# Tuning a minibinder against an AsnC family regulator

The surface this binder covers has three parts: an exposed beta strand, a helix beside it, and a hydrophobic patch that runs into a loop. It belongs to an AsnC family transcriptional regulator from Pseudomonadota. Every structure and binding change here reflects a computer model's assessment of the interface, not a measurement.

Target sequence: MAKSDLDAFDRRLLTLVQHDASRTADSLAEEVGLSPSAVLRRLKRLRDDGVILATIAVVDPRKAGKPNFFLAALEIERERPEMIARLRQWLAAEEWIQQVYYVTGTADFILVVVAPDVGAYDTLMSRLMVDNPNVRRFTTNVALGVGKRSLFVPVDPAD

Starting 64-residue minibinder: MEDFDIVLFDPDNGRSILFNKKRLTILYLRSPGGKASKEEIKEALEEFQERIDELKEEYEKKFS

Predicted complex (target, then binder):
């Protein structure tokens, strides 16, 4: 993330588009007190600067195949930094690995993996172990319910 | 390991798969080992998934 040169209008726009990215420039402009052309320029800059990483659809898993969500806690061997970099690249390239966190505690990475079932998960994670020798072990929990899956990043709305 | 009920060795991929039926978790680790067939691994995974599906249904009833 780039360091913030965000002004109050930028922060307000980021909040609004995180709730609904389909809003028109006219609608956003009316709410934040800018012209529509100013909104468009700001949103373009926020995308160009990498503040807005992507615009995506959020799909309800219950209506799109009812996949399982697996939470994996990986323990790795850290003695070879190039192996860690390769693991990070490997994880980033896998579509079914939705989130990857390098964490404090006894685990080194926490993954959120979406797969149709544990058989598909096992196939993916077998490849992970074969391709990444520095992964020593990992535990897996399965989500029994998905209460909330938000990507929202709070920006200071108090300006 | 105290909490694991089923231990399967997968020699083709150089790993062990340990199931905890009580907590419904899986531990993957590297170990030399004996042998589980691909069918034994498949059956264990399918049985695990069936139990997960049961608990997901209970969760939905409880919180819907």
């Amino acid at each position: 993330m780039a360091k913030s040169d965000l002004d109050a209008f930028d922060r307000r726009l980021l909040t609004l588009v995180q709730h609904d990215a389909s809003r028109t420039a006219d609608s956003l402009a009316e709410e934040v007190g800018l012209s529509p052309s100013a909104v468009l320029r700001r949103l373009k800059r926020l995308r160009d600067d990498g503040v807005i990483l992507a615009t995506i659809a959020v799909v309800d898993p219950r209506k799109a195949g009812k996949p399982n969500f697996f939470l994996a806690a990986l323990e790795i061997e850290r003695e070879r930094p190039e192996m860690i970099a390769r693991l990070r690249q490997w994880l980033a390239a896998e579509e079914w690995i939705q989130q990857v966190y390098y964490v404090t505690g006894t685990a080194d990475f926490i993954l959120v993996v979406v797969a149709p079932d544990v058989g598909a998960y096992d196939t993916l994670m077998s490849r992970l172990m074969v391709d990444n020798p520095n992964v020593r072990r990992f535990t897996t929990n399965v989500a029994l319910g998905v209460g909330k899956r938000s990507l929202f990043v709070p920006v200071d709305p108090a300006d | 390991m105290e909490d694991f009920d089923i231990v399967l060795f997968d020699p083709d991929n150089g790993r062990s798969i340990l199931f905890n039926k009580k907590r419904l978790t899986i531990l993957y680790l590297r170990s030399p080992g004996g042998k589980a067939s691909k069918e034994e691994i498949k059956e264990a995974l399918e049985e695990f998934q069936e139990r997960i599906d049961e608990l997901k249904e209970e969760y939905e009833k409880k919180f819907s």

The binder's third strand pairs with the target's strand at F138 and T140, while its helix lies across the target's V118, V142 and L144. Each variant is built on the running best, and its mutations carry forward only if it improves the prediction. Mutations are always in the binder, and the residues they contact are the target's.

## R15A, I26V, R30P and L55Y

R15 forms a salt bridge with D122, I26 pairs with T140, R30 hydrogen-bonds to the backbone of M129, N132 and V135, and L55 rests against L144. Are these mutations harmful or helpful?

Very harmful, the prediction suggests, and no reliable binding arrangement emerges. Alanine and proline cannot reproduce the arginines' polar contacts, a plausible cause, though no mutation is tested alone.

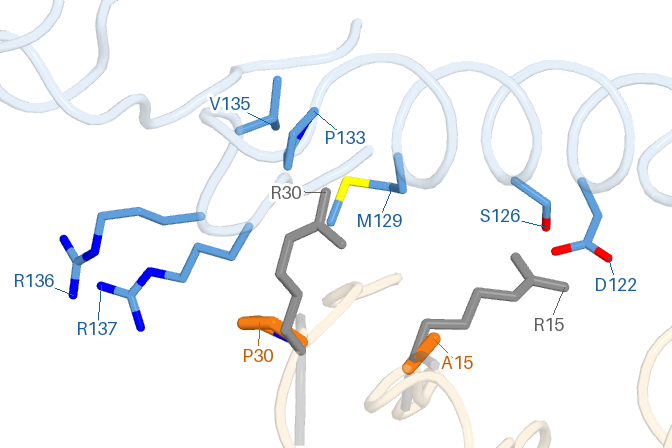
R30P and R15A near D122, M129 and V135, with old side chains in gray, new ones in orange and target residues in blue. In every panel, a dashed line is a polar contact in that particular model; a bond that most other predictions lack is treated as absent in the text.

## N13E, I17V, Q49S and Y59R

Loop residue N13 hydrogen-bonds to S126, and strand residue I17 grazes D122. On the helix, Q49 bonds to N68 and the V118 backbone, while Y59 covers L144 and G145. Do these mutations reduce the binder's affinity?

Yes, they reduce the predicted affinity. E13 and S49 lose those hydrogen bonds, and R59 keeps only L144. Serine may be too short to stand in for glutamine.

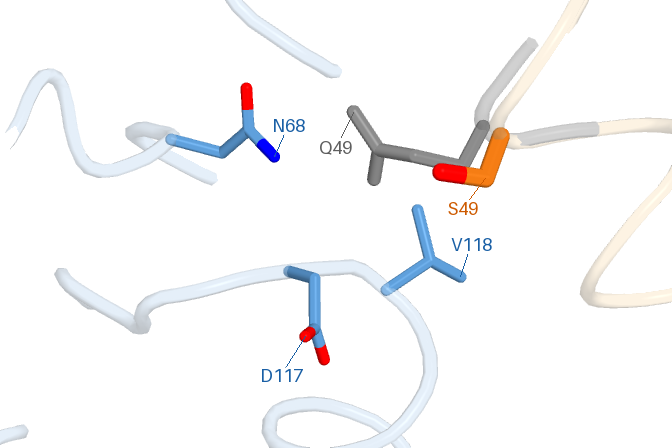
Q49S beside the target's N68, D117 and V118.

## I26M

I26, on the third strand, holds T140 through backbone hydrogen bonding. Does methionine give better affinity than the running best has?

Yes, better predicted affinity, and I26M carries forward. M26 keeps the pairing and adds packing against V118, Y121 and T140. Its longer, unbranched side chain probably reaches surface that isoleucine cannot.

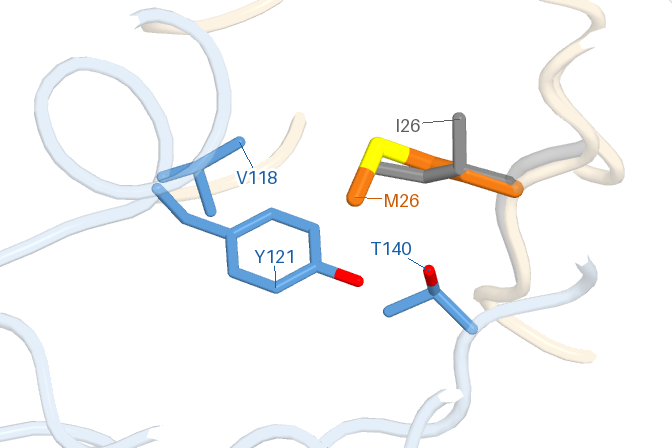
I26M among the target's V118, Y121 and T140.

## L8I, L27K, D53E and L55R

L27, on the pairing strand, lies against R137 and T139, and L55 meets L144. L8 and D53 make no lasting contact. Is this set harmful or helpful?

Harmful, by the prediction. K27 puts a positive charge near R137, and the binder's helix loses contacts from F48 to V142, I52 to L144 and K56 to N68. That looser helix may explain the decline, so the lysine cannot be singled out.

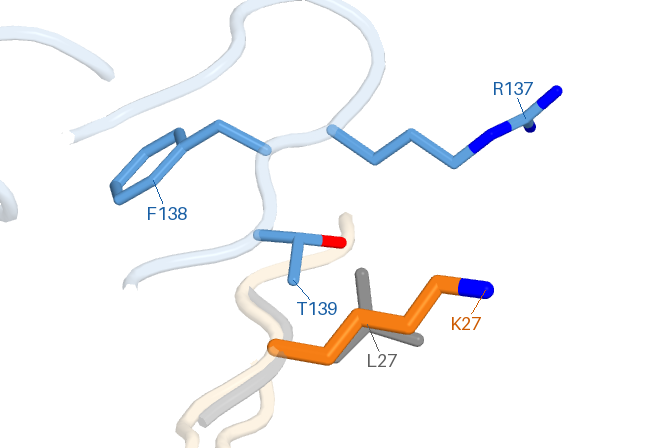
L27K beside the target's R137, F138 and T139.

## I52V

Helix residue I52 touches V142 and L144. Does trimming it to valine reduce affinity?

No, predicted affinity stays about the same, and the running best keeps isoleucine. V52 holds V142 but lets go of L144, which suggests that this second contact is dispensable.

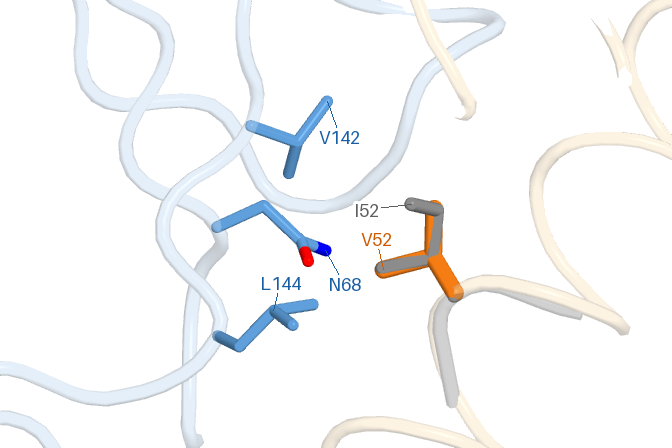
I52V near the target's V142 and L144.

## M26L, R30N, L45I and Q49I

M26 sits against V118, Y121 and T140, and R30 reaches from a loop to the backbone around N132. On the helix, L45 touches V118 and D122, and Q49 touches D117 and V118. Does this variant have better affinity than the running best?

No, far poorer predicted affinity, with no dependable placement on the target. Asparagine is probably too short to span arginine's backbone partners, although the other mutations all border V118 and could also contribute.

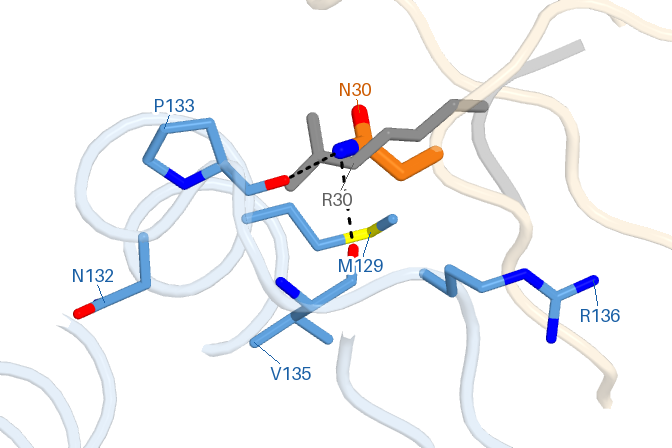
R30N near the target's M129, N132 and V135.

## L27R, R30W, L45F and Q49Y

L27 contacts R137 and T139, R30 bonds to the target's backbone, and L45 and Q49 flank V118. Are bulkier residues here harmful or helpful?

Severely harmful, the model indicates, leaving the binder's position uncertain. Tryptophan cannot copy arginine's fan of hydrogen bonds, and the new rings on the helix may crowd V118.

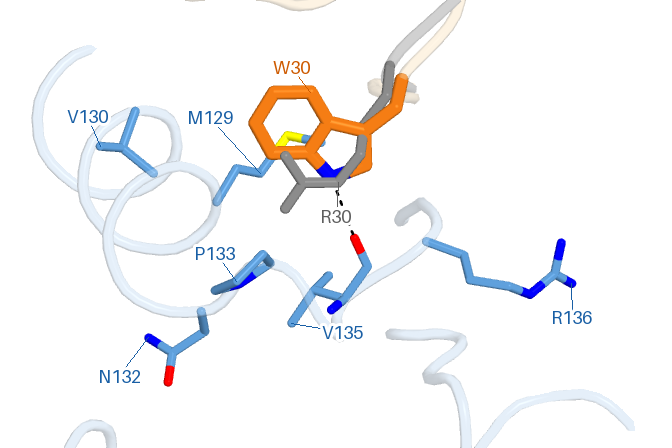
R30W near the target's M129, N132, P133 and V135.

## R30D, Q49W, K56E and Y59T

R30 and Q49 both bond to the target's backbone. Farther along the helix, K56 bonds to N68 and joins Y59 against L144. Do these mutations reduce affinity?

Yes, predicted affinity drops sharply, and no trustworthy complex results. Aspartate cannot donate hydrogen bonds to backbone carbonyls as arginine does, which is one likely problem among several.

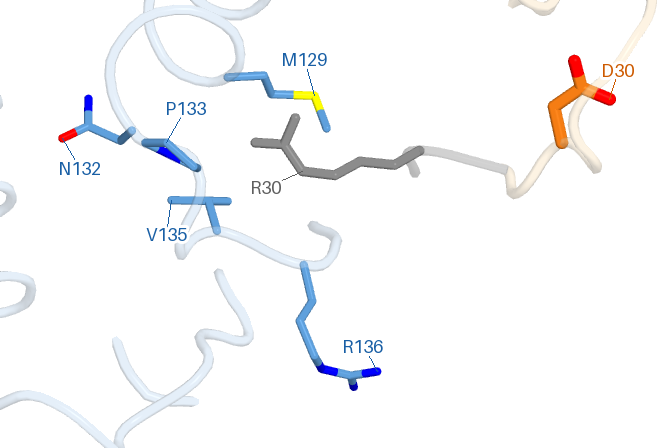
R30D near the target's M129, N132 and V135, with the variant laid onto the earlier design's pose.

## M26I, L29V, S31A and L55A

M26 nestles against V118, Y121 and T140, and L55 against L144. L29 only brushes M129, R136 and R137, and loop residue S31 has no regular partner. Does this set give better affinity than the running best has?

No, poorer predicted affinity. V29 gains packing with R137 and A55 still meets L144, but I26 keeps only its backbone pairing. Undoing the earlier methionine gain is the likeliest cause.

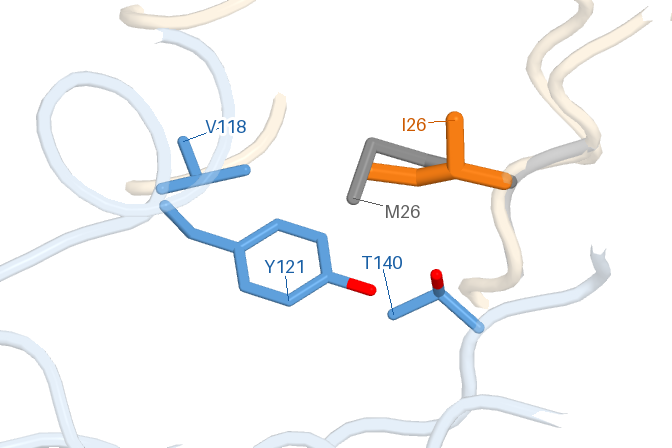
M26I among the target's V118, Y121 and T140.

## R15K, I17V, L27V and F48M

On the second strand, R15 engages D122, S126 and M129, while I17 skims D122. L27 touches R137 and T139, and helix residue F48 spans V118 and V142. Are these conservative swaps harmful or helpful?

Harmful, as modelled. K15 preserves arginine's partners, but V27 loses R137 and M48 retains just a glancing contact with V118. The hydrophobic patch may need phenylalanine's broad ring.

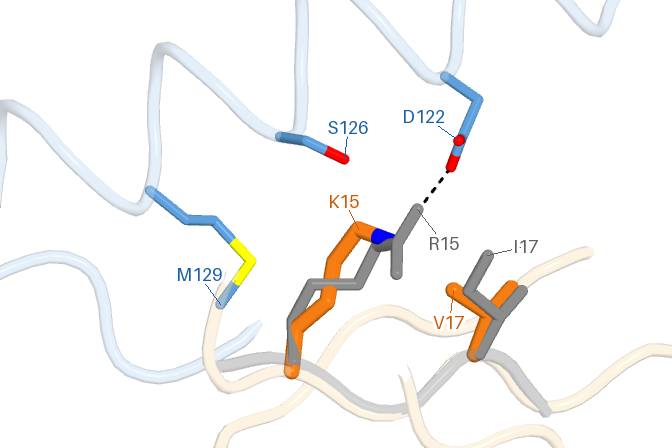
R15K and I17V near the target's D122, S126 and M129.

## N13L, T25I, L27K and L29E

L27 rests on R137 and T139. The others make only faint contact: N13 with V130, T25 with T140 and N141, and L29 with M129, R136 and R137. Do these mutations reduce affinity?

No, they raise the predicted affinity, and all four carry forward. The contacts do not explain why: L13, I25 and E29 remain peripheral, and K27 lies against R137 despite their shared charge. Isoleucine may favor the strand's shape, and glutamate may offset nearby positive charge, but neither is isolated.

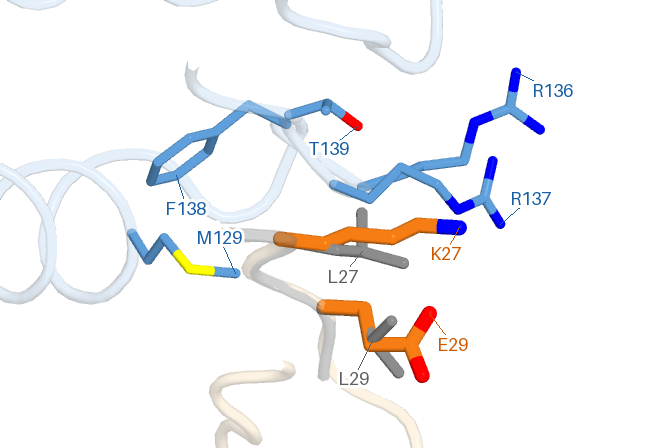
L27K and L29E near the target's R136, R137 and T139.

## K27L, I41V, E47K and F63Y

K27 sits against R137, while helix residues I41, E47 and F63 have no consistent contact with the target. Does this variant have better affinity than the running best?

No, poorer predicted affinity. L27 removes the like-charge pairing and regains T139, yet the binder's Y28 loses its packing against D122. Lysine may suit this setting, or the helix mutations may act indirectly.

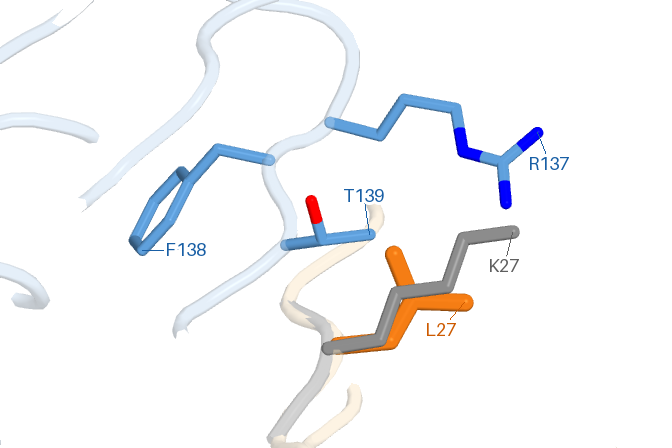
K27L beside the target's R137, F138 and T139.

## R15Y, M26Q, Q49L and K56N

R15 pairs with the charge of D122, M26 packs against V118 and T140, Q49 bonds to the V118 backbone, and K56 bonds to N68. Is replacing them harmful or helpful?

Strongly harmful in the prediction, which finds no convincing way to seat the binder. Removing a salt bridge while making position 26 polar probably weakens several parts of the interface at once.

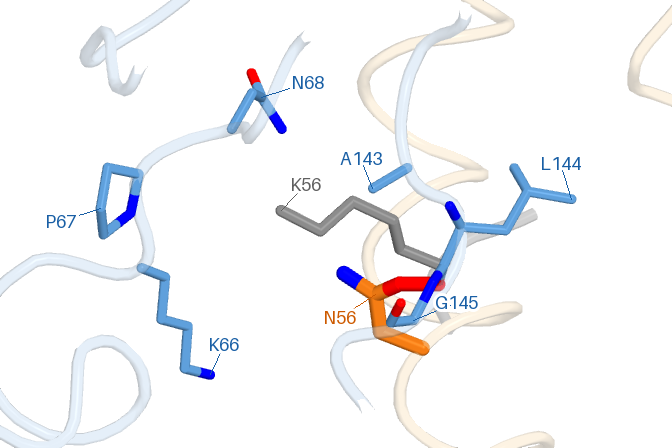
K56N near the target's N68, A143 and L144.

## R15Y, L24S, M26H and K56I

R15 engages D122, M26 meets V118 and T140, and K56 holds N68 and L144. Strand residue L24 lightly touches T140 and V142. Do these mutations reduce affinity?

Yes, the predicted loss is large, and the modelled complex is too uncertain to read. Tyrosine lacks arginine's charge, isoleucine's side chain cannot bond to N68, and histidine may fit poorly in methionine's place.

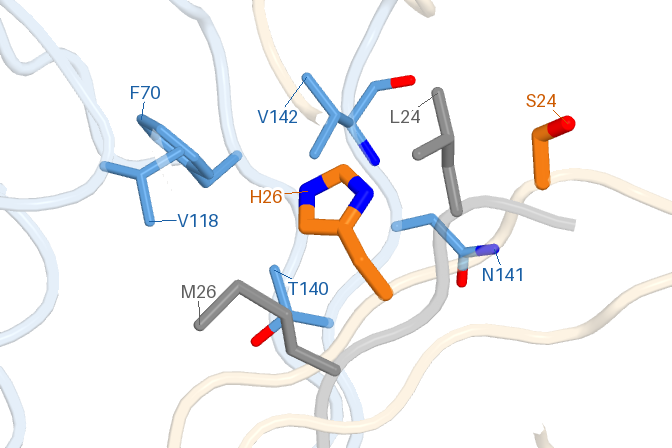
M26H and L24S near the target's V118, T140 and V142, with the variant laid onto the earlier design's pose.

## I25N, Y28F, L45H and K56Q

Y28 pairs with the F138 backbone and hydrogen-bonds to D122, while I25 grazes the target's strand. L45 touches V118 and D122, and K56 bonds to N68. Does this set give better affinity than the running best has?

No, far poorer predicted affinity, even though H45 bonds to D122 and Q56 to N68 and the A143 backbone. F28 loses the D122 hydrogen bond and its M129 contact, and M26 slips off V118. The new polar contacts seem unable to repay the lost hydroxyl and packing.

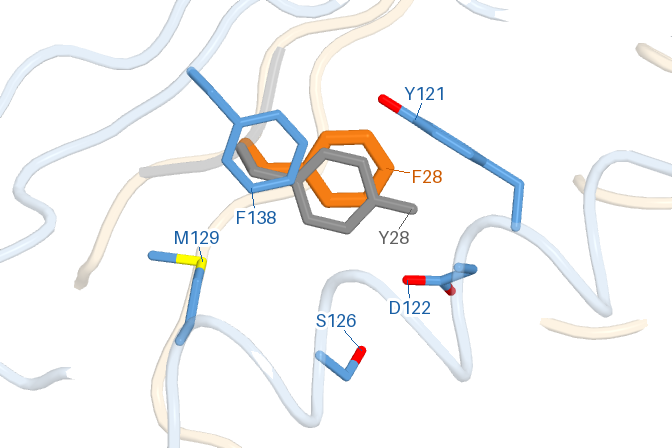
Y28F among the target's D122, M129 and F138.

## R15M, I25L, L55M and K56Y

R15 contacts D122, S126 and M129, and I25 skims T139 through N141. L55 and K56 lie on L144, with K56 also bonding to N68. Are these mutations harmful or helpful?

Very harmful, computationally. M55 and Y56 still reach L144, but the N68 bond is gone, and M15 and L25 make no sustained contact. Losing polar anchors in two separate regions is a likely reason.

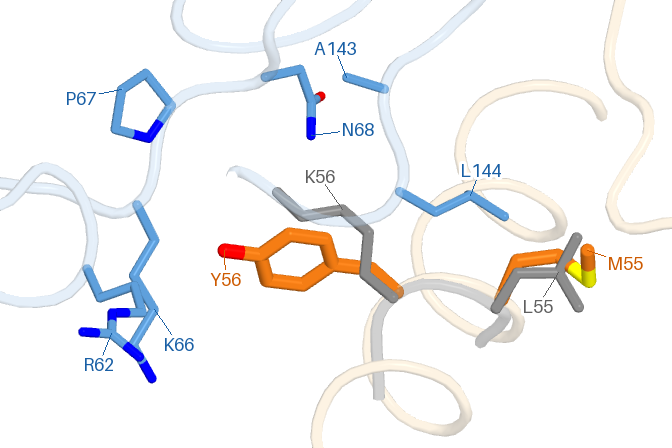
K56Y and L55M near the target's N68 and L144.

## D10S, F19I, I25T and K27L

Strand residues D10 and F19 have no stable target partners, I25 brushes T139 through N141, and K27 meets R137. Do these mutations reduce affinity?

Yes, they reduce the predicted affinity. Contacts hardly change, with T25 still peripheral and L27 still on R137. Both undo mutations from an earlier gain, hinting that I25 or K27 is useful, though the other two could affect the fold.

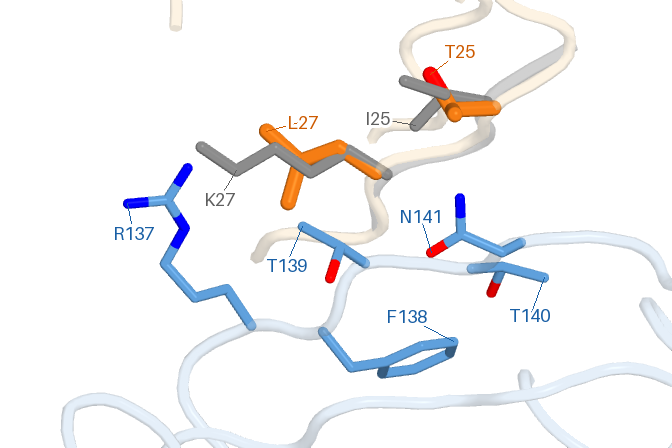
K27L and I25T along the target's strand from R137 to N141.

## D3E, G34P, I52V and L55Q

Loop residues D3 and G34 make no persistent contact, while I52 touches V142 and L55 touches L144. Does this variant have better affinity than the running best?

Yes, better predicted affinity, and all four mutations are kept. V52 and Q55 retain the same partners, so contacts do not account for the gain. Proline might stiffen its loop, but that is untested.

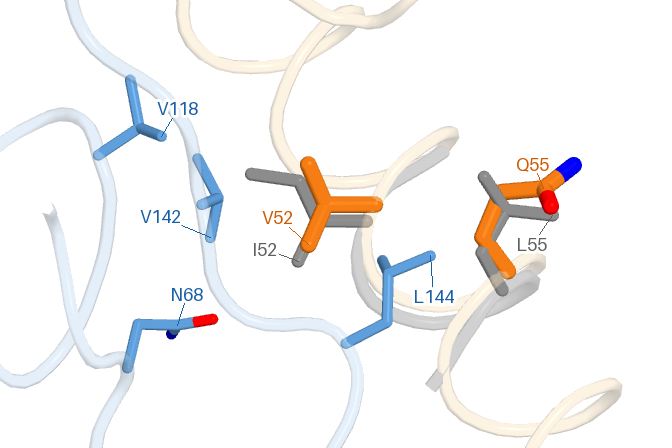
I52V and L55Q near the target's V142 and L144.

## What this target wants

That variant is the overall best, predicted to bind far better than the start. It carries D3E, N13L, T25I, I26M, L27K, L29E, G34P, I52V and L55Q.

Final sequence: MEEFDIVLFDPDLGRSILFNKKRLIMKYERSPGPKASKEEIKEALEEFQERVDEQKEEYEKKFS

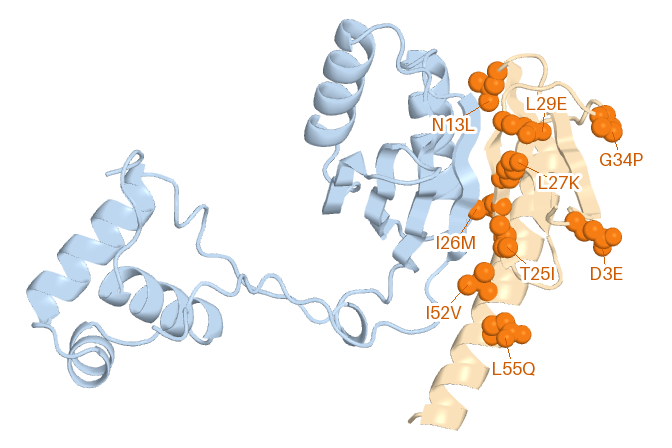
The whole final complex, with the target in pale blue, the binder in pale orange and side chains that differ from the start as orange spheres.

The predictions favor a binder strand paired with the target's F138 and T140, with flexible, hydrophobic methionine at position 26 reaching toward V118 and Y121. That is the only gain traced to a single mutation. They also favor tyrosine at 28 to bond with D122, arginine at 30 to grip the backbone around N132, and a positive residue at 15, although the final model shows R15 only packing against M129.

On the binder's helix, the favored arrangement puts hydrophobic L45 and F48 around the target's V118, Q49 at its backbone, K56 at N68 and Y59 over L144. Positions 52 and 55 tolerate valine and glutamine respectively, and lysine at 27 is acceptable beside the target's R137.

The predictions argue against replacing R30 or K56, removing the charge at 15, or making position 26 polar. Every such variant fares far worse, though always with other mutations alongside.